The target is the conserved phage C-terminal domain-containing protein from Lactobacillus helveticus.

Target sequence: AYNGFNLDYQVDQLHKMLNSKTGKHYPITNQRPLIEQRLKEGFTLYDFEKAIDYLIQHQQEISLNDLIVHLPDYLNKINSN

Starting antibody Fv, with heavy (HC) and light (LC) chains each numbered sequentially: VH: QVQLVQSGAEVKKPGSSVKVSCKASGGTLNDFLLSWVRQAPGQGLEWMGWIGPKYGLTNYAQKFQGRVIITADESSNTAYMELNSLKSEDTAVYYCAKGIGYDYFRPKGSDEEVEDIWGQGTMVTVSS VL: DIVLTQTPLSLPVSLGDQASISCRSSQSLVDYGGNTFLHWYLQKPGQSPKLLIYKVSNRASGVPDRFSGSGSGTDFTLKISRVEAEDLGVYFCSQLDYSYTLTFGAGTKLELK

In silico complex, binder last:
Amino acid sequence: AYNGFNLDYQVDQLHKMLNSKTGKHYPITNQRPLIEQRLKEGFTLYDFEKAIDYLIQHQQEISLNDLIVHLPDYLNKINSN
Amino acid sequence: QVQLVQSGAEVKKPGSSVKVSCKASGGTLNDFLLSWVRQAPGQGLEWMGWIGPKYGLTNYAQKFQGRVIITADESSNTAYMELNSLKSEDTAVYYCAKGIGYDYFRPKGSDEEVEDIWGQGTMVTVSS
Amino acid sequence: DIVLTQTPLSLPVSLGDQASISCRSSQSLVDYGGNTFLHWYLQKPGQSPKLLIYKVSNRASGVPDRFSGSGSGTDFTLKISRVEAEDLGVYFCSQLDYSYTLTFGAGTKLELK
Repeated sequence: AYNGFNLDYQVDQLHKMLNSKTGKHYPITNQRPLIEQRLKEGFTLYDFEKAIDYLIQHQQEISLNDLIVHLPDYLNKINSN
Repeated sequence: QVQLVQSGAEVKKPGSSVKVSCKASGGTLNDFLLSWVRQAPGQGLEWMGWIGPKYGLTNYAQKFQGRVIITADESSNTAYMELNSLKSEDTAVYYCAKGIGYDYFRPKGSDEEVEDIWGQGTMVTVSS
Repeated sequence: DIVLTQTPLSLPVSLGDQASISCRSSQSLVDYGGNTFLHWYLQKPGQSPKLLIYKVSNRASGVPDRFSGSGSGTDFTLKISRVEAEDLGVYFCSQLDYSYTLTFGAGTKLELK
């Protein structure tokens, strides 16, 4: 049924975005439910993009689990600056 | 077939608020994303925001952030748009619509038979 | 926010003419999935808008094949091969980005000469 969000498409887009920006091939299967939960909470692909860009600017490597778990913290830091 | 029926025209004074309803039939409101779009007389379309009732999510256009509240009542299968601190510039026809912004919000593999559904519009006139 | 610029704002035609309407975005609309969520709507006088074309080039249900959409990146075009009276009205392009915000172009009025 149509539910207002295409979660599969959004997770696949995040995966492609992350791989494209980092030049890596992140395994994502185990993290899909966590990503979906963030999207259901109202975080957008753009929120993830901001966090990824922030991490690239300030860190050499992105942990996917850390990105997802601490997404609100990264966004808060971005908005404070 | 989903149908969206809106509340009737309203005349309001500046500084007041308006709350327009949008009742869905032929489908369950929680199952789709609903947008609010307005059109001032002789002008173009202006997106105000959307609600995805299933997850309790809303998103508002920057212009209306802080003045607009979009809600849904599952028991009455009705969505509402409330616009506060009305000005004469808010005089417009207000539409609710299903399916605009299609494809970011459509289930995977179901994009072949695409159709939007719009309410009939609600004229809101703001005058002193 | 993404800005969509439509040209022309008014397009006088005779019935049977070919018509072409442009929509240009302030930034590329291609997402990471390779999709472009650029859509076209027609609003006939006194009516609600109605979807014509979605994702650049796909006709919505019931839309005649005289309507076609094309383009990529920042430049998009709606063409009508033979204008009929029922095609008159205002055409809007729109887009939805991955911040879940939606914008419309200012509209192009297709009207008789």

All structures and binding outcomes here are computed predictions, with no measured affinities behind them.

## Variant 1: LC 32

Against the target, the LC Tyr32Lys variant is predicted to perform far worse than the incumbent, here the starting design. In CDR-L1, Tyr32 packs against target Lys16 and Met17 and hydrogen-bonds to Glu49 and, through its backbone, Gln13. The variant yields no reliable pose. Lysine could in principle pair with Glu49, but it gives up the ring and brings positive charge near target Lys16, either of which may hurt.

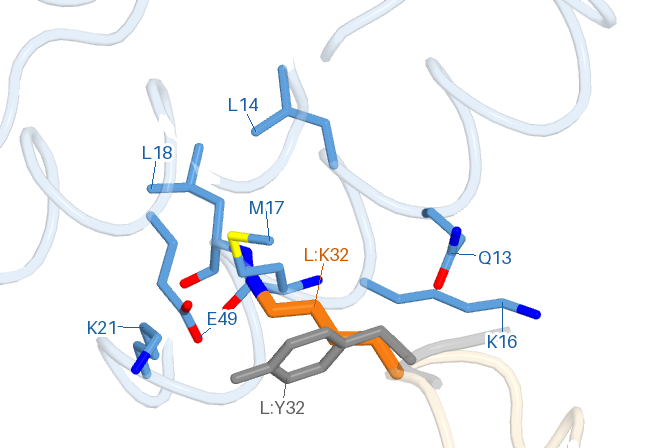
LC Tyr32Lys laid onto the earlier pose near target Gln13, Lys16, Met17 and Glu49, with the old side chain gray, the new one orange and the target blue. Dashes in these pictures mark polar contacts in a single prediction; the description keeps to bonds found in a majority of the models.

## Variant 2: LC 98 and 100

With LC Tyr98Phe + Tyr100Pro, predicted binding comes out much weaker than for the incumbent. In CDR-L3, Tyr98 lies against target Leu45, Tyr46 and Glu49, bonding to the backbone of the first two and to Glu49. Tyr100 covers target Phe5, Gln10 and Thr44 and hydrogen-bonds to Gln10. The variant cannot be placed with confidence. Phenylalanine drops a hydroxyl, while proline removes an aromatic ring and constrains the loop; their effects cannot be separated.

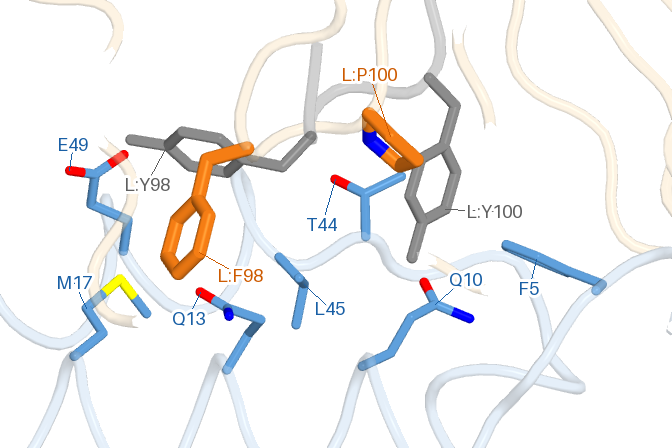
LC Tyr98Phe + Tyr100Pro beside target Phe5, Gln10, Thr44, Leu45 and Glu49.

## Variant 3: LC 33

The prediction classes LC Gly33Ile as strongly affinity-enhancing, and it becomes the incumbent. Glycine offers only a backbone hydrogen bond to target Gln13, whereas isoleucine packs against Tyr9, Asp12, Gln13 and Lys16 along a target helix. The backbone bond goes, as does LC Asp31's bond to Gln13. Covering the helix with a branched hydrocarbon apparently outweighs both losses, since even polar residues have carbon stems to pack against.

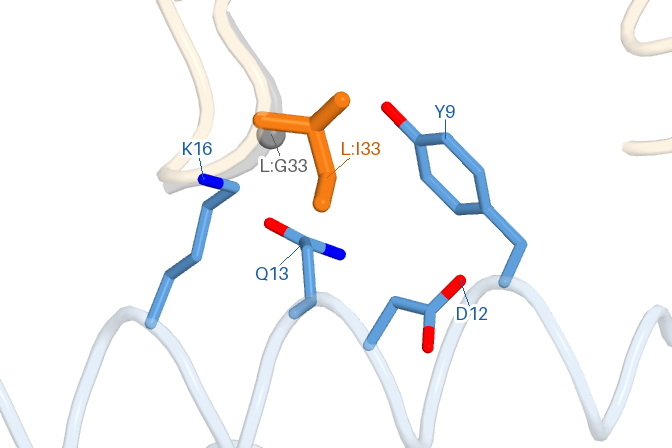
LC Gly33Ile beside target Tyr9, Asp12, Gln13 and Lys16.

## Variant 4: HC 102 and LC 32

The HC Tyr102Arg + LC Tyr32Met variant is predicted to fare far worse than the incumbent. HC Tyr102, in CDR-H3, only grazes target Gly4, while LC Tyr32 now packs against target Gln13, Lys16, Met17 and Ser20 and bonds to Glu49. No dependable pose emerges. Losing the LC ring and hydroxyl would fit the lysine result, though the arginine may contribute.

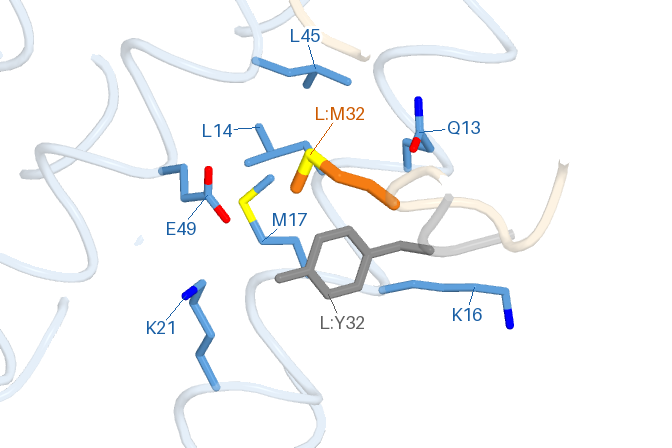
LC Tyr32Met laid onto the earlier pose near target Gln13, Lys16, Met17 and Glu49.

## Variant 5: HC 106

With HC Arg106Asp, modelled binding comes out stronger than for the incumbent, and the swap is carried forward. This CDR-H3 arginine touches the target in the starting design but has no steady contact by this stage, and the aspartate has none either. The contacts do not explain the gain; the charge reversal may act indirectly.

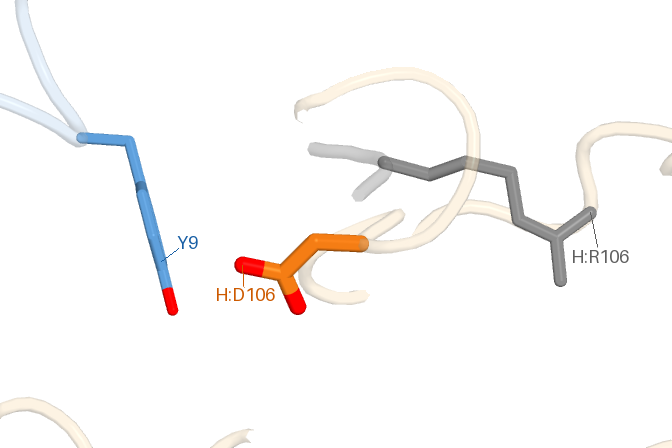
HC Arg106Asp near target Tyr9, with the old binder laid onto the new pose.

## Variant 6: HC 33 and 106

HC Leu33Asp + Asp106Arg is classed as sharply affinity-reducing in the prediction. In CDR-H1, Leu33 packs against target Gly4 and Phe5 and shares a backbone hydrogen bond with Asn3. The pose shifts, leaving Asp33 only brushing target Asn3 and Gly4, and Arg106 brushing Asn6 and Tyr9. LC Tyr98 and Tyr100 lose bonds to target Gln10 and Asn6, respectively. Because the pair also undoes the previous gain, the loss cannot be pinned on Asp33.

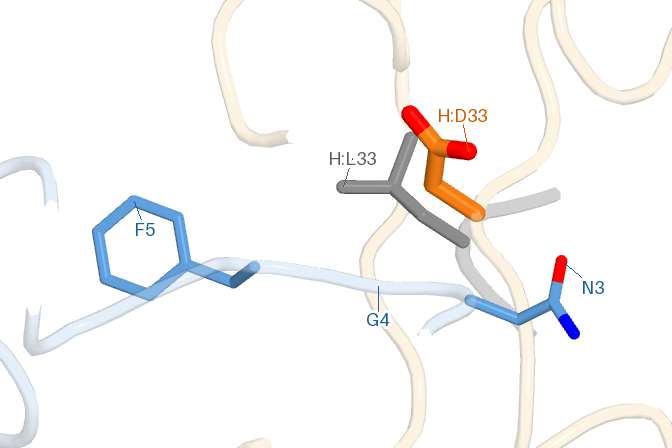
HC Leu33Asp beside target Asn3, Gly4 and Phe5.

## Variant 7: HC 115 and LC 97

Against the target, HC Glu115Val + LC Asp97Met is expected to do worse than the incumbent. Neither CDR3 position holds a steady contact before or after. Elsewhere, LC Tyr32 and Tyr100 pick up contacts, but bonds disappear between HC Leu33 and target Asn3, LC Tyr98 and target Gln10, and LC Tyr100 and target Asn6. Replacing two acids with hydrophobic residues may disturb the loops, though the cause is unclear.

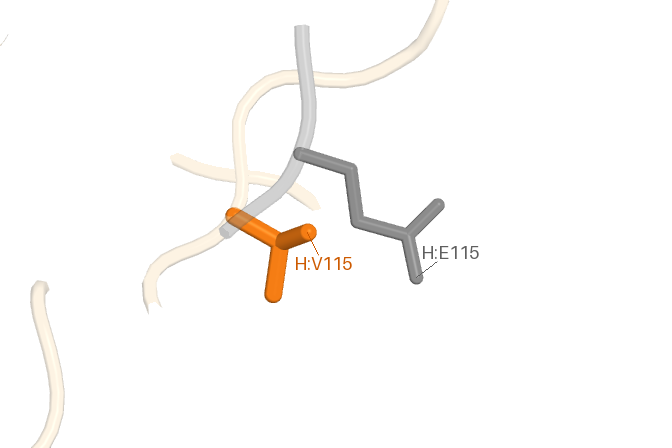
HC Glu115Val, with no target residue close enough to be drawn.

## Variant 8: HC 33

With HC Leu33Ala, computed binding is weaker than for the incumbent. Alanine keeps neither leucine's packing against target Gly4 and Phe5 nor its backbone bond with Asn3. HC Tyr55 also leaves target Phe5, and LC Tyr98 and Tyr100 lose their bonds to target Gln10 and Asn6. A methyl group seems too short to hold the target's N-terminal loop.

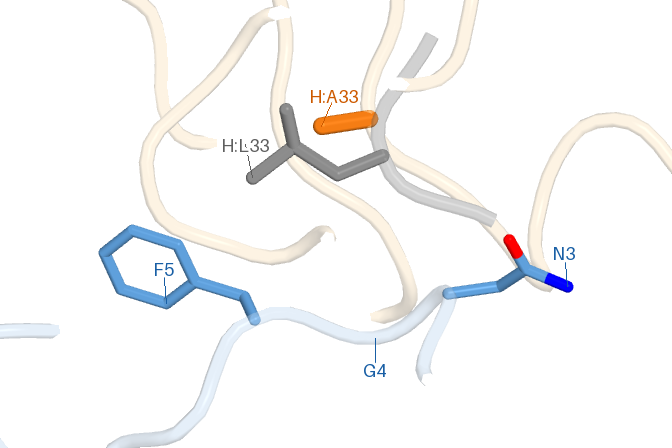
HC Leu33Ala beside target Asn3, Gly4 and Phe5.

## Variant 9: HC 33 and LC 98

The prediction rates HC Leu33Asp + LC Tyr98Leu as affinity-enhancing, and both swaps enter the incumbent. HC Asp33 keeps the backbone bond with target Asn3, packs against Tyr2 and Gly4, and hydrogen-bonds to Tyr2 and the Phe5 backbone. A carboxylate plausibly suits this loop's exposed polar groups. HC Asp31 and Phe32 now engage target Asn3, and HC Lys54 meets target Tyr2.

LC Leu98 gives up tyrosine's bonds to target Gln10 and Glu49 but still packs against Leu45 and Tyr46, and restores backbone bonds with both. LC Tyr100 loses its bond to target Asn6. Neither swap can take sole credit, and the contrast with variant 6 suggests that HC Asp33 depends on its context.

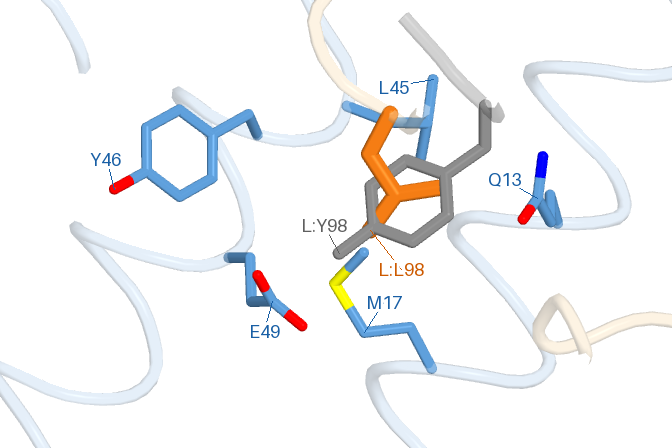
LC Tyr98Leu beside target Leu45, Tyr46 and Glu49.

## Variant 10: HC 31 and LC 31

The HC Asp31Leu + LC Asp31Arg variant is predicted to perform far below the incumbent. HC Asp31 makes a backbone bond with target Asn3, while LC Asp31 hydrogen-bonds to target Tyr9 and rests against Gln13. The model finds no convincing pose. Arginine is a poor stand-in for a short hydrogen-bond acceptor, but the HC swap may share the blame.

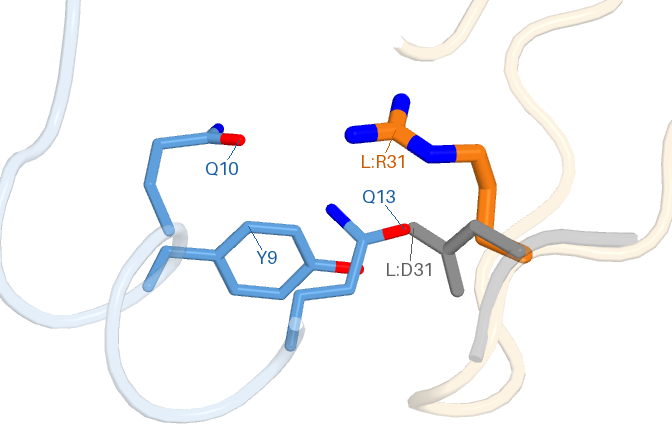
LC Asp31Arg laid onto the earlier pose near target Tyr9, Gln10 and Gln13.

## Variant 11: HC 55 and LC 32

With HC Tyr55His + LC Tyr32Phe, predicted binding falls below the incumbent's. In CDR-H2, Tyr55 packs against target Phe5, Leu7 and Lys40; the smaller histidine touches Gly4 and Leu7 instead, and HC residues 31 to 33 lose contacts with target Asn3. LC Phe32 retains the backbone bond to target Gln13 and packing on Lys16 and Met17, but has no hydroxyl for Glu49. Either swap could be responsible. The pose survives, unlike with lysine or methionine at LC 32, hinting that the ring matters.

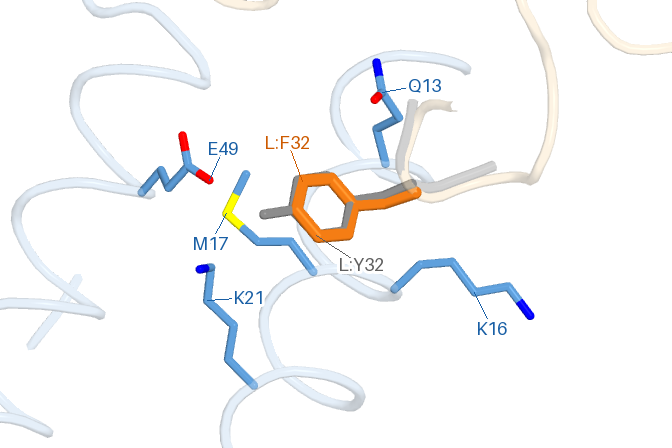
LC Tyr32Phe beside target Gln13, Lys16, Met17 and Glu49.

## Variant 12: LC 98

LC Leu98Ala is classed as affinity-reducing by the prediction. Alanine still touches target Leu45 and Tyr46 but keeps only the backbone bond with Tyr46. New packing between HC Phe105 and target Tyr9 does not make up the difference. Leucine's bulk probably covers this hydrophobic patch better and helps seat the backbone.

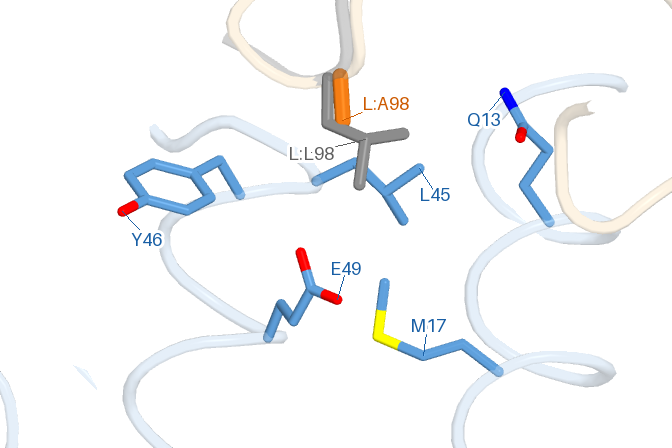
LC Leu98Ala beside target Leu45 and Tyr46.

## Variant 13: LC 35 and 98

Against the target, LC Asn35Lys + Leu98Val is modelled as performing far worse than the incumbent. In CDR-L1, Asn35 hydrogen-bonds to target Tyr9, whereas lysine merely packs against it. Val98 touches only target Leu45, losing Tyr46 and both backbone bonds, and HC Tyr55 comes off target Phe5. Valine's branching close to the backbone may suit this site poorly, but the two swaps are not tested apart.

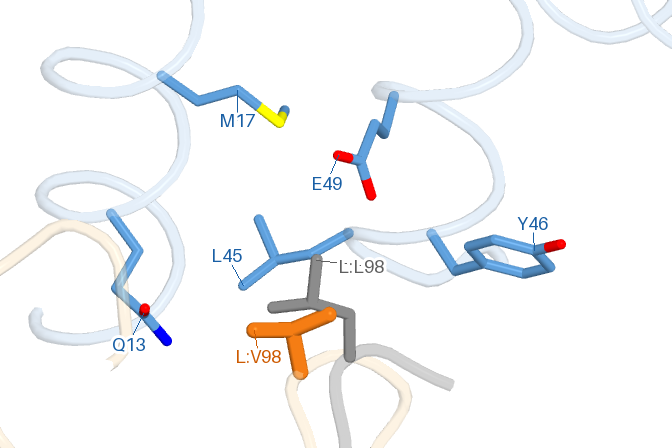
LC Leu98Val beside target Leu45 and Tyr46.

## Variant 14: LC 31

With LC Asp31Ser, predicted binding comes out much weaker than for the incumbent. The aspartate bonds to target Tyr9 and packs against Gln13; with serine, no pose is reliable. This single swap shows how sensitive the position is. Serine is polar but shorter and uncharged, so the site probably needs the carboxylate's reach or charge, consistent with the arginine variant.

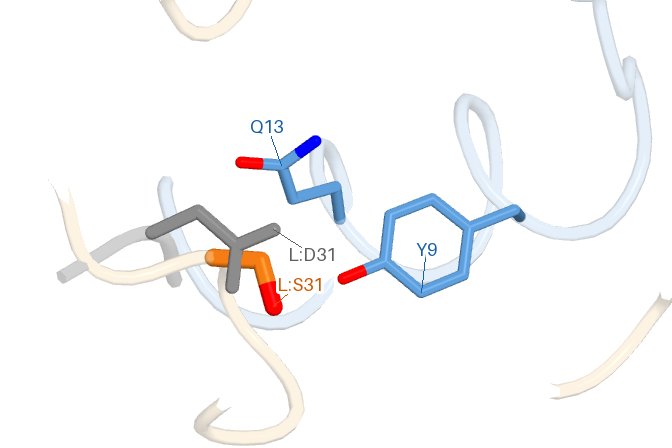
LC Asp31Ser laid onto the earlier pose near target Tyr9 and Gln13.

## Variant 15: HC 103

The prediction classes HC Asp103Ser as roughly affinity-neutral, and the incumbent stays. This CDR-H3 aspartate has no steady contact, while serine hydrogen-bonds to the backbone of target Gly4 and Phe5 and packs against Phe5 and Asn6. Meanwhile HC Asp33 loses its backbone bond with target Asn3. The changes may offset each other along the same target loop.

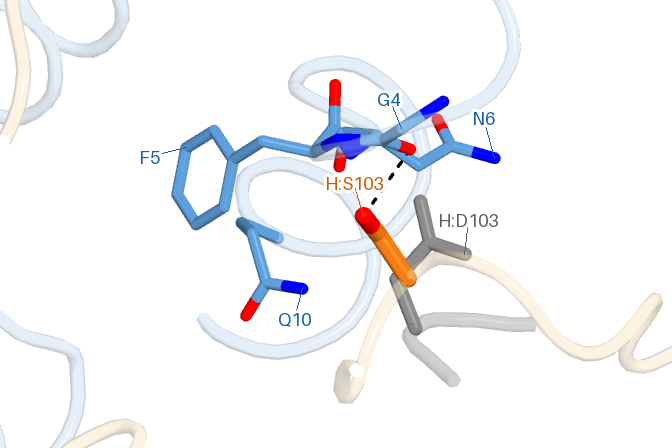
HC Asp103Ser beside target Gly4, Phe5 and Asn6.

## Variant 16: LC 33

The LC Ile33Gly variant is predicted to do worse than the incumbent. Isoleucine's packing against target Tyr9, Asp12, Gln13 and Lys16 dwindles to glancing contacts. LC Tyr32 gains packing on target Glu49, but HC Phe32 leaves target Asn3. The reversion supports the inference that a side chain covering the helix helps.

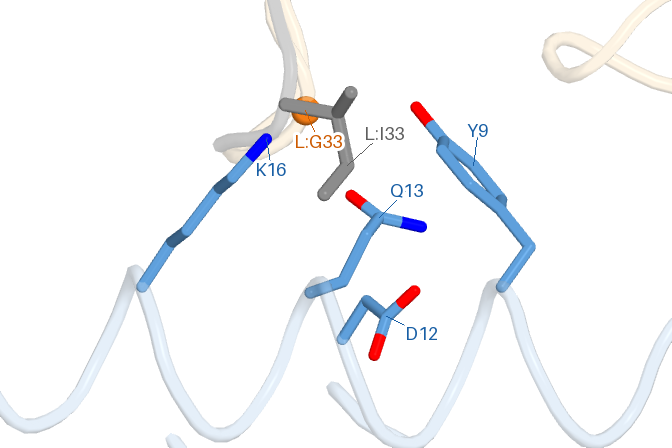
LC Ile33Gly beside target Tyr9, Asp12, Gln13 and Lys16.

## Variant 17: HC 57 and LC 31

With HC Leu57Phe + LC Asp31Ser, computed binding is far weaker than for the incumbent. In CDR-H2, Leu57 packs against target Phe5 and Lys40, while LC Asp31 bonds to target Tyr9. The variant has no trustworthy pose. The serine does this on its own, so all that can be said of phenylalanine is that it provides no rescue.

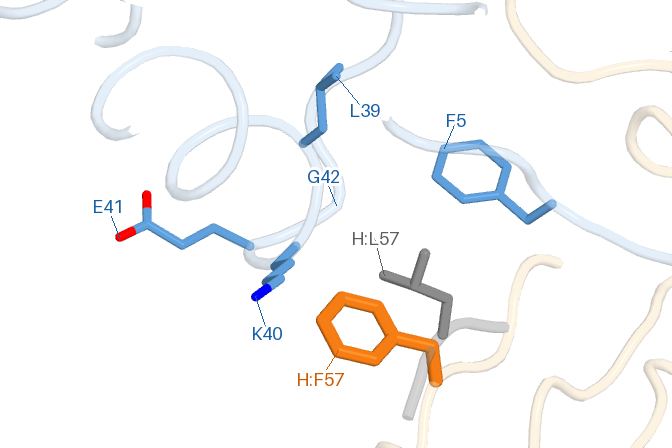
HC Leu57Phe laid onto the earlier pose near target Phe5, Lys40 and Gly42.

## What the predictions favor

The best design is variant 9, carrying HC Leu33Asp + Arg106Asp and LC Gly33Ile + Tyr98Leu. It is predicted to bind far better than the start, with a confidently modelled interface.

Final sequence: VH: QVQLVQSGAEVKKPGSSVKVSCKASGGTLNDFDLSWVRQAPGQGLEWMGWIGPKYGLTNYAQKFQGRVIITADESSNTAYMELNSLKSEDTAVYYCAKGIGYDYFDPKGSDEEVEDIWGQGTMVTVSS VL: DIVLTQTPLSLPVSLGDQASISCRSSQSLVDYIGNTFLHWYLQKPGQSPKLLIYKVSNRASGVPDRFSGSGSGTDFTLKISRVEAEDLGVYFCSQLDLSYTLTFGAGTKLELK

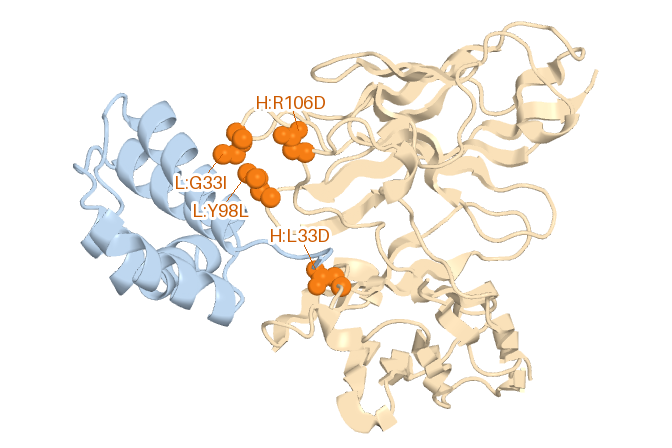
The final complex, with the target pale blue, the binder pale orange and side chains that differ from the start shown as orange spheres.

Along the target helix from Tyr9 to Met17, the predictions favor a short acid at LC 31 for Tyr9, tyrosine at LC 32 to cover Lys16 and Met17 and reach Glu49, and isoleucine over glycine at LC 33. At target Leu45 and Tyr46, they favor leucine at LC 98, with both backbone bonds intact. LC Asn35 bonding to target Tyr9 and LC Tyr100 spanning target Phe5, Gln10 and Thr44 look worth keeping, though each is changed only in a pair.

On the target's N-terminal loop, HC 33 appears to need a side chain that reaches the target, with aspartate favored alongside HC Asp106 and LC Leu98. Aromatic and aliphatic residues at HC Trp50, Tyr55 and Leu57 surround target Phe5.

The predictions argue against serine at LC 31, losing the ring at LC 32, alanine at HC 33 or LC 98, and arginine at HC 106. Every variant that introduces lysine or arginine fares far worse, although most carry a second swap. Positions without steady contacts still deserve care, since changing them can move predicted binding in either direction.